# A nanobody against a clostridial chemotaxis protein

The target is a chemotaxis protein from Clostridia, or possibly one domain of it. Its binding site combines several helical segments with a largely polar loop and a leucine-rich stretch near the C-terminus.

Target sequence: MNVEDRKFLDRINKYAEKVLGDIDPQKTPVSLQLEKLKPEMERIAGETGEALDDIFIRYMDLASEAGAEAERKLKEELGPDLDLDLGGE

Starting nanobody: DVQLVESGGGLVQAGGSLRLSCAASGFTFSNFNMYWGRQAPGKGREWVSGINRDGRNTAYAKSVKGRFTISRDNAKNTLYLQMNNLKPEDTALYYCAREGYVPRAQFYWGQGTQVTVSS

Predicted starting complex, target first:
Amino acid sequence: MNVEDRKFLDRINKYAEKVLGDIDPQKTPVSLQLEKLKPEMERIAGETGEALDDIFIRYMDLASEAGAEAERKLKEELGPDLDLDLGGE
Amino acid sequence: DVQLVESGGGLVQAGGSLRLSCAASGFTFSNFNMYWGRQAPGKGREWVSGINRDGRNTAYAKSVKGRFTISRDNAKNTLYLQMNNLKPEDTALYYCAREGYVPRAQFYWGQGTQVTVSS
Repeated sequence: MNVEDRKFLDRINKYAEKVLGDIDPQKTPVSLQLEKLKPEMERIAGETGEALDDIFIRYMDLASEAGAEAERKLKEELGPDLDLDLGGE
Repeated sequence: DVQLVESGGGLVQAGGSLRLSCAASGFTFSNFNMYWGRQAPGKGREWVSGINRDGRNTAYAKSVKGRFTISRDNAKNTLYLQMNNLKPEDTALYYCAREGYVPRAQFYWGQGTQVTVSS
């Protein structure tokens, strides 16, 4: 992941902290969470001239990559017994 | 505003014990897995322990397993780390962390509390 991809991901994730307040991230569909992020994605599309759909695809690809890397580090350091889903319903 | 405030650090002799607390506000604490991390001088940050939302599943780094106990009190919005049989290598700034949003966004980190273990 290059510097520009990190800046893009960090910008949207920071916006997520502002707009996803009291949601339960394990019980709230990703599509509903993404809908809350749409205003910031629209701002980026306007700044860059890119289509909104391309911004969504780019975010999902980068977020999935970063999530897999974070999961790997967490499992490596806390061991294979960590299961993030055990408390979720 | 999201806030995580750690406390309970201090200076302790090797073999001693400390209990760290993390007061959470600005989000629904019971919806999130929570973690402790630490950063020793001159080293990268490492994970120490994790606990699921209802407190029934826990995990520990190999170096602290059997000595540290993570727990949470969802009614008080507070995360805990009981640290027993402390060693000089446990000296670090200890942080609590909340898991991120969609789909594994950045963890939210507190400011940390210093633990110093003298030999």

Numbering is sequential along each chain and follows no antibody scheme. All structures and binding changes here are computed predictions, not measurements.

## The target's polar loop and its surroundings

The starting design is our first running best. The first variant puts valine in place of Phe27 in the binder's CDR1 and tyrosine in place of Arg53 in CDR2. Phe27 only grazes target Gly21. Arg53 forms a salt bridge with target Asp24 and both hydrogen-bonds to and lies against Gln26, though it sits near the like charge of Lys27.

Predicted binding strength seems lower than for the running best. Val27 brushes target Glu17 and Gly21, while Tyr53 hardly reaches Gln26. Some new packing appears around target Pro25, but binder Val102 loses Leu34. The missing salt bridge is a plausible cause, although neither substitution is isolated.

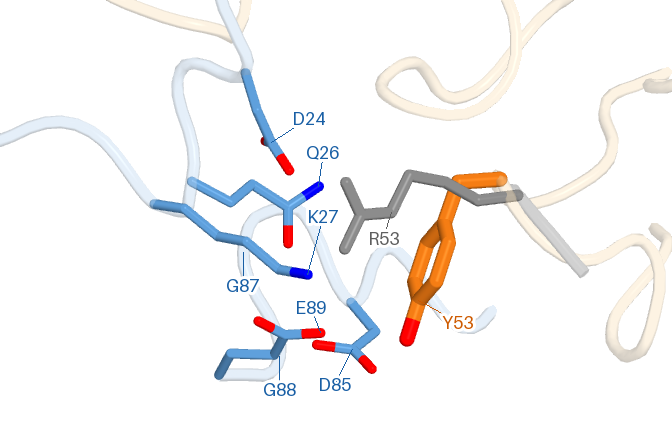
Tyrosine in place of Arg53 near target Asp24, Gln26 and Lys27, with the old side chain gray, the new one orange and target residues blue. Each close-up shows one of several predicted models, with close polar atoms joined by dashes; the text goes by what most predictions agree on, which may be fewer bonds.

Next come serine in place of Arg53 and lysine in place of Tyr101. This CDR3 tyrosine rests against target Glu17, Leu20 and Ile23 and hydrogen-bonds to the Leu20 backbone. The variant is predicted to associate far less readily than the running best. No reliable pose emerges, perhaps because two anchors go at once.

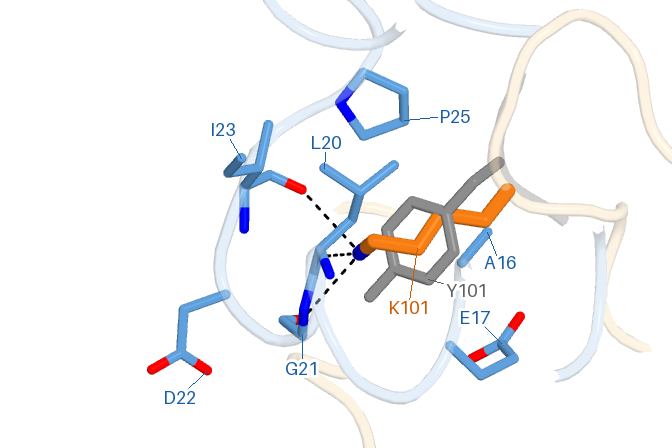
Lysine in place of Tyr101, near target Glu17, Leu20 and Ile23.

Another variant has glutamine in place of Tyr35 and leucine in place of Arg53, the partner of target Asp24. Tyr35, in CDR1, lies against target Leu74, Leu78 and Leu84. Binding is expected to decrease sharply. The new contacts are uncertain, but glutamine is a poor match for a leucine patch, and leucine cannot form a salt bridge.

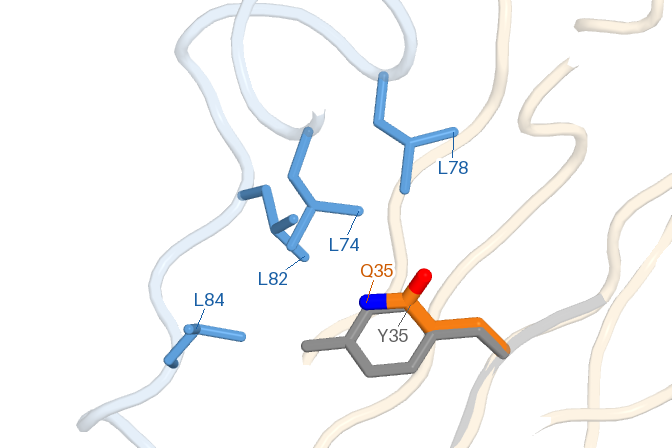
Glutamine in place of Tyr35, laid onto the earlier design's pose beside target Leu74, Leu78 and Leu84.

Tryptophan in place of Phe32 enlarges the CDR1 ring that meets target Pro25, and aspartate in place of Arg53 reverses the charge facing Asp24. With both, binding probably deteriorates in the model. The pose is unreliable, so repulsion between binder Asp53 and target Asp24 is only a possibility.

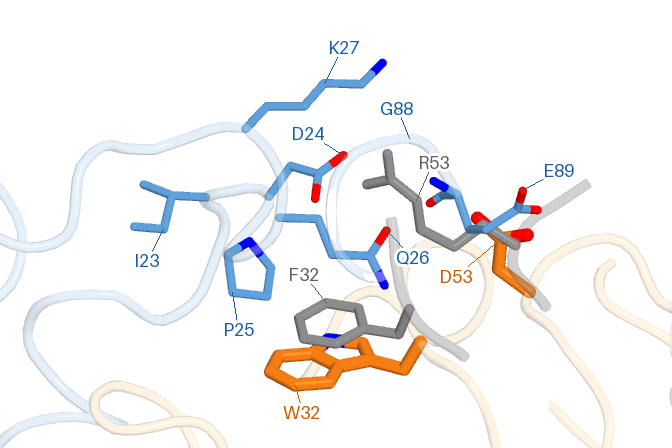
Aspartate in place of Arg53 and tryptophan in place of Phe32, near target Asp24, Pro25 and Gln26.

Now take leucine in place of Asn33, with asparagine in place of Tyr101. Asn33, in CDR1, touches target Leu84 and hydrogen-bonds to its backbone, while Tyr101 covers Leu20. For predicted binding, the pair is strongly detrimental. The binder cannot be placed with confidence, and a small amide may simply cover too little of the tyrosine's patch.

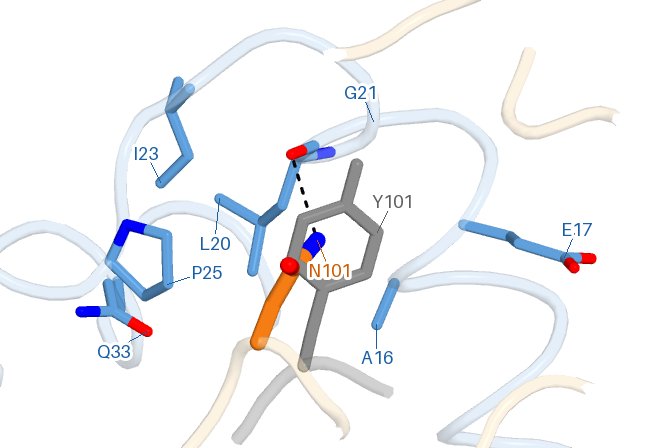
Asparagine in place of Tyr101, near target Glu17, Leu20 and Pro25.

Phenylalanine in place of Arg53 comes alone, replacing the side chain that engages target Asp24 and Gln26. The computed verdict is a large impairment, with no dependable pose. Here the loss belongs to position 53, and it suggests that arginine's charge and hydrogen bonding matter more than its bulk. The contacts do not explain why the variants carrying tyrosine or aspartate here suffer less.

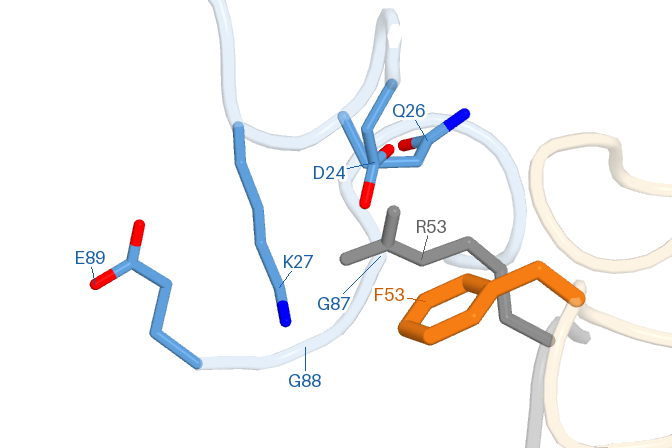
Phenylalanine in place of Arg53, near target Asp24, Gln26 and Lys27.

## CDR3 and the neighboring CDR2

Still on the starting design, serine in place of Arg53 is paired with methionine in place of Arg104. Unlike Arg53 with its salt bridge, this CDR3 arginine has no consistent target contact. Modelled binding strength seems far lower than for the running best. The pose is unresolved, and since losing Arg53 could account for the drop, we learn little about methionine.

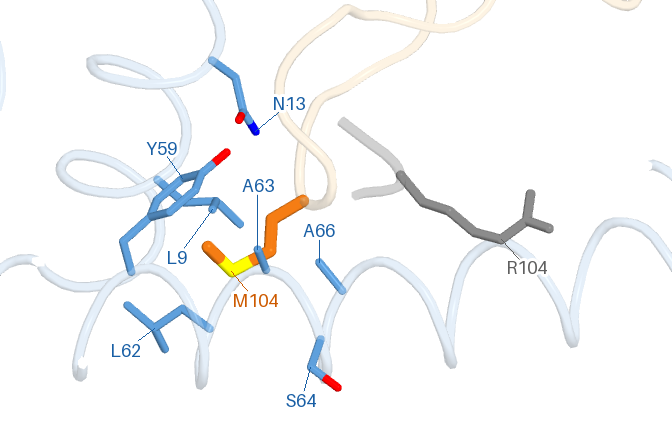
Methionine in place of Arg104, laid onto the earlier design's pose near target Asn13, Tyr59 and Ala63.

Within CDR3, the next variant has arginine in place of Tyr101, the ring against target Leu20, and proline in place of Ala105, which makes no lasting contact. It is predicted to associate much less readily. No trustworthy pose results. Any attraction between arginine and target Glu17 appears insufficient, and proline may also distort the loop.

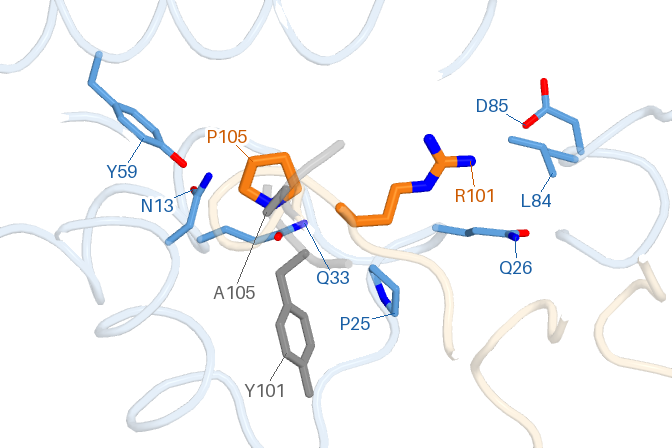
Arginine in place of Tyr101 and proline in place of Ala105, laid onto the earlier design's pose with target Pro25, Gln26, Gln33 and Tyr59.

Lysine in place of Asn57 then accompanies proline in place of Tyr101. Asn57, in CDR2, only skims target Asp83 and Leu86, whereas Tyr101 sits against Glu17, Leu20 and Ile23. Binding is expected to fall steeply, and the complex has no clear geometry. Proline offers neither an aromatic face nor a hydrogen-bond donor, which may explain the loss.

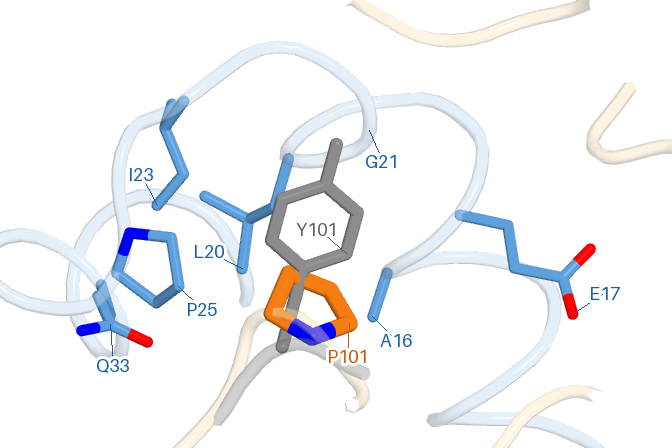
Proline in place of Tyr101, near target Glu17, Leu20 and Ile23.

## CDR1 and the target's helical face

Two CDR1 substitutions come together: tyrosine in place of Asn31, which touches target Asp24, and aspartate in place of Asn33, which bonds to the backbone of target Leu84. Predicted binding probably improves, and this variant becomes the running best.

Tyr31 spans target Ile23 and Asp24. Asp33 gives up Leu84 for a hydrogen bond to target Gln26, and binder Tyr101 gains contact with Pro25. A broad ring and a good hydrogen-bond acceptor plausibly engage the polar loop more fully, but we cannot divide the credit.

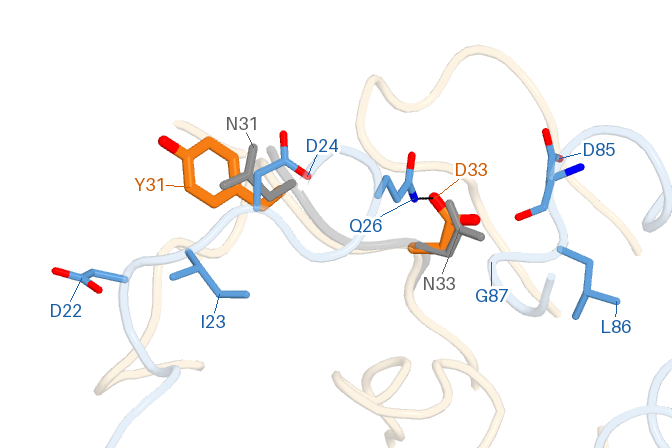
Tyrosine in place of Asn31 and aspartate in place of Asn33, near target Ile23, Asp24 and Gln26.

On that background come tyrosine in place of Phe27, which grazes target Gly21, and phenylalanine in place of Pro103, a CDR3 residue resting on target Ala63. The pair is beneficial for predicted binding, and both are carried forward.

Tyr27 still only grazes Gly21, whereas Phe103 lies across target Met60, Ala63 and Ser64. The backbone of binder Val102 gains a hydrogen bond to target Gln33 and loses one to Tyr59. Broader coverage of the helix is the likelier explanation, though Phe103 is never tested alone.

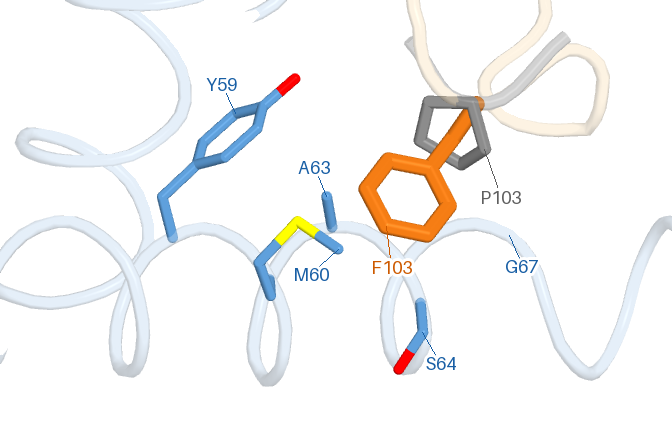
Phenylalanine in place of Pro103, near target Met60, Ala63 and Ser64.

The next variant has aspartate in place of Asn57, now without a regular contact, and phenylalanine in place of Arg98, whose side chain forms a salt bridge from CDR3 to target Glu17. The predicted verdict is severe impairment. There is no reliable pose to inspect. Losing the charge pair is the obvious suspect, but an added carboxylate near the target's acidic tail could contribute.

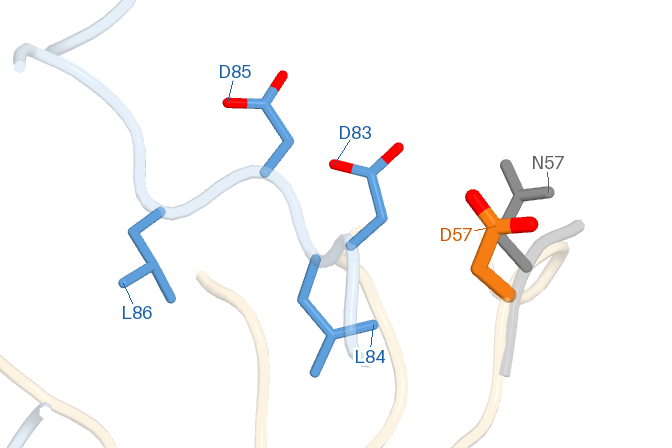
Aspartate in place of Asn57, near target Asp83, Leu84 and Asp85.

Asparagine in place of Tyr31 removes the ring over target Ile23 and Asp24, and it comes with aspartate in place of Val102. This CDR3 valine nestles against target Gln33, Leu34 and Tyr59, its backbone bonded to Gln33. Computed binding strength seems far lower than for the running best. The pose is uncertain, but burying a charge beside leucine would be costly, and the reversion may add to the loss.

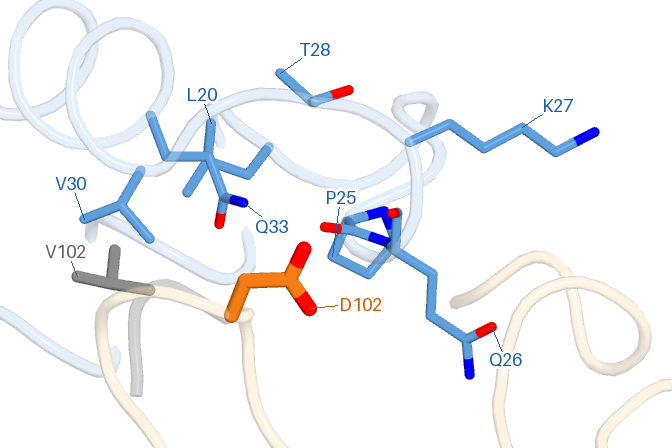
Aspartate in place of Val102, laid onto the earlier design's pose near target Pro25, Val30 and Gln33.

## Along the CDR3 contact surface

Methionine in place of Phe107 is a single CDR3 substitution, removing a ring that leans on target Ala70. The variant is predicted to associate more readily and becomes the running best.

Met107 itself only brushes target Leu74, but other contacts shift. Binder Glu99 now meets target Gln26, and binder Ala105 moves from Gly67 to Ala70. Binder Gln106 gains target Ala66 while losing its packing against Ala63 and its hydrogen bond to Asn13. The flexible side chain may let CDR3 settle better, since its own contact does not explain the gain.

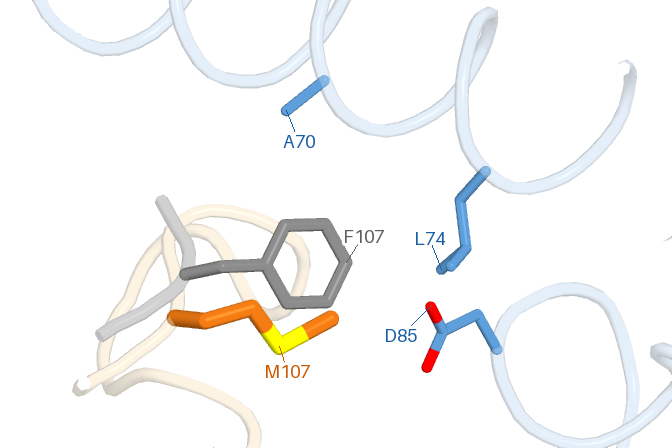
Methionine in place of Phe107, near target Ala70, Leu74 and Asp85.

With Met107 retained, glycine goes in place of Tyr31 and tyrosine in place of Val102. Tyr31 covers target Ile23 and Asp24, while Val102 touches Leu34 and keeps its backbone bond to Gln33. Binding is expected to decrease greatly, and no convincing pose appears. Tyrosine may be too large for the valine's space, while glycine surrenders the side-chain packing in CDR1.

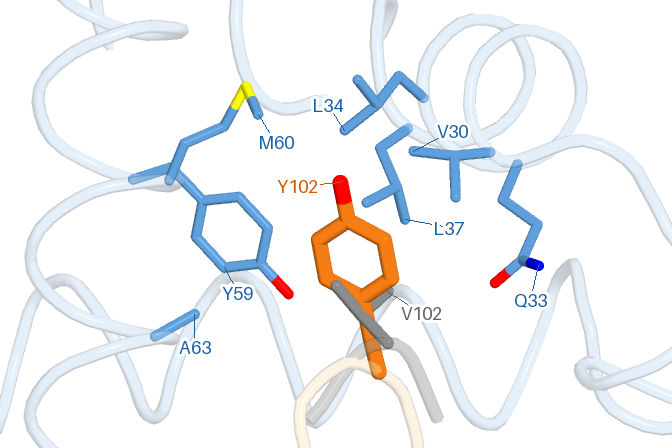
Tyrosine in place of Val102, near target Gln33, Leu34 and Tyr59.

Another variant places tryptophan in place of Asp33 and isoleucine in place of Gln106. Asp33 hydrogen-bonds to target Gln26, and Gln106 bonds to the backbone of target Ala63 while lying along Ala66 and Gly67. Modelled binding probably deteriorates substantially. The arrangement is unresolved, but isoleucine cannot make a side-chain hydrogen bond and tryptophan may crowd the polar loop.

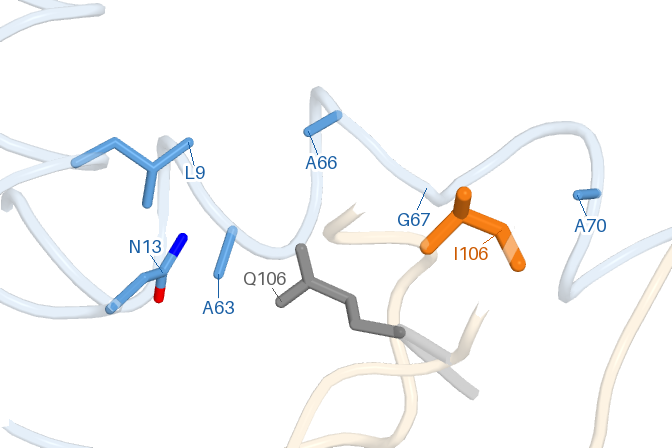
Isoleucine in place of Gln106, near target Ala63, Ala66 and Gly67.

Glycine in place of Tyr101, on its own, strips the side chain from a residue that meets target Glu17, Leu20 and Pro25 and bonds to the Leu20 backbone. It is strongly detrimental to predicted binding, leaving no confident placement. Added flexibility may play a part, but loss of the tyrosine's contacts also fits the lysine, asparagine, arginine and proline variants.

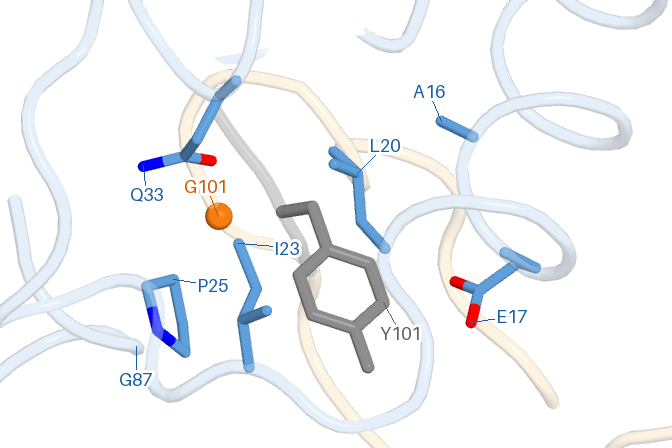
Glycine in place of Tyr101, near target Glu17, Leu20 and Pro25.

## The interface as a whole

The overall best is the variant that introduces Met107, and it also carries Tyr27, Tyr31, Asp33 and Phe103. Its predicted binding is far better than the starting design's, and its interface is modelled with confidence.

Final nanobody: DVQLVESGGGLVQAGGSLRLSCAASGYTFSYFDMYWGRQAPGKGREWVSGINRDGRNTAYAKSVKGRFTISRDNAKNTLYLQMNNLKPEDTALYYCAREGYVFRAQMYWGQGTQVTVSS

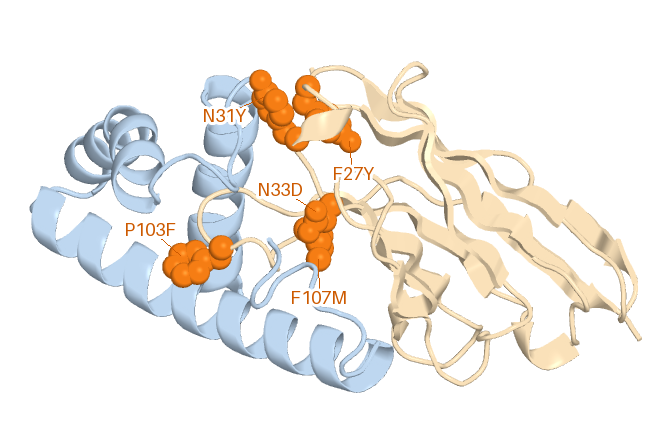
The final complex, with the target pale blue, the binder pale orange and the side chains that differ from the start as orange spheres.

The predictions favor a binder that holds the target's polar loop with an arginine at position 53, against Asp24 and Gln26, and a tyrosine at 101, against Glu17, Leu20 and Pro25. Single substitutions support both, as well as flexible methionine over phenylalanine at 107.

Paired substitutions suggest more tentatively that the binder wants aromatic rings at 31 and 103, a small hydrogen-bond acceptor at 33, and a positive charge at 98 facing target Glu17. They also point to a compact hydrophobic side chain at 102 and a hydrogen-bonding amide at 106. Binder Tyr35 and framework Trp47 supply aromatic cover for target Leu74 and Leu78, although Trp47 is never varied.

Above all, the predictions argue against giving up binder Arg53 or Tyr101. With less certainty, they disfavor charge or bulk at 102, large hydrophobic residues at 33, and trading the polar contacts at 98 and 106 for nonpolar surface.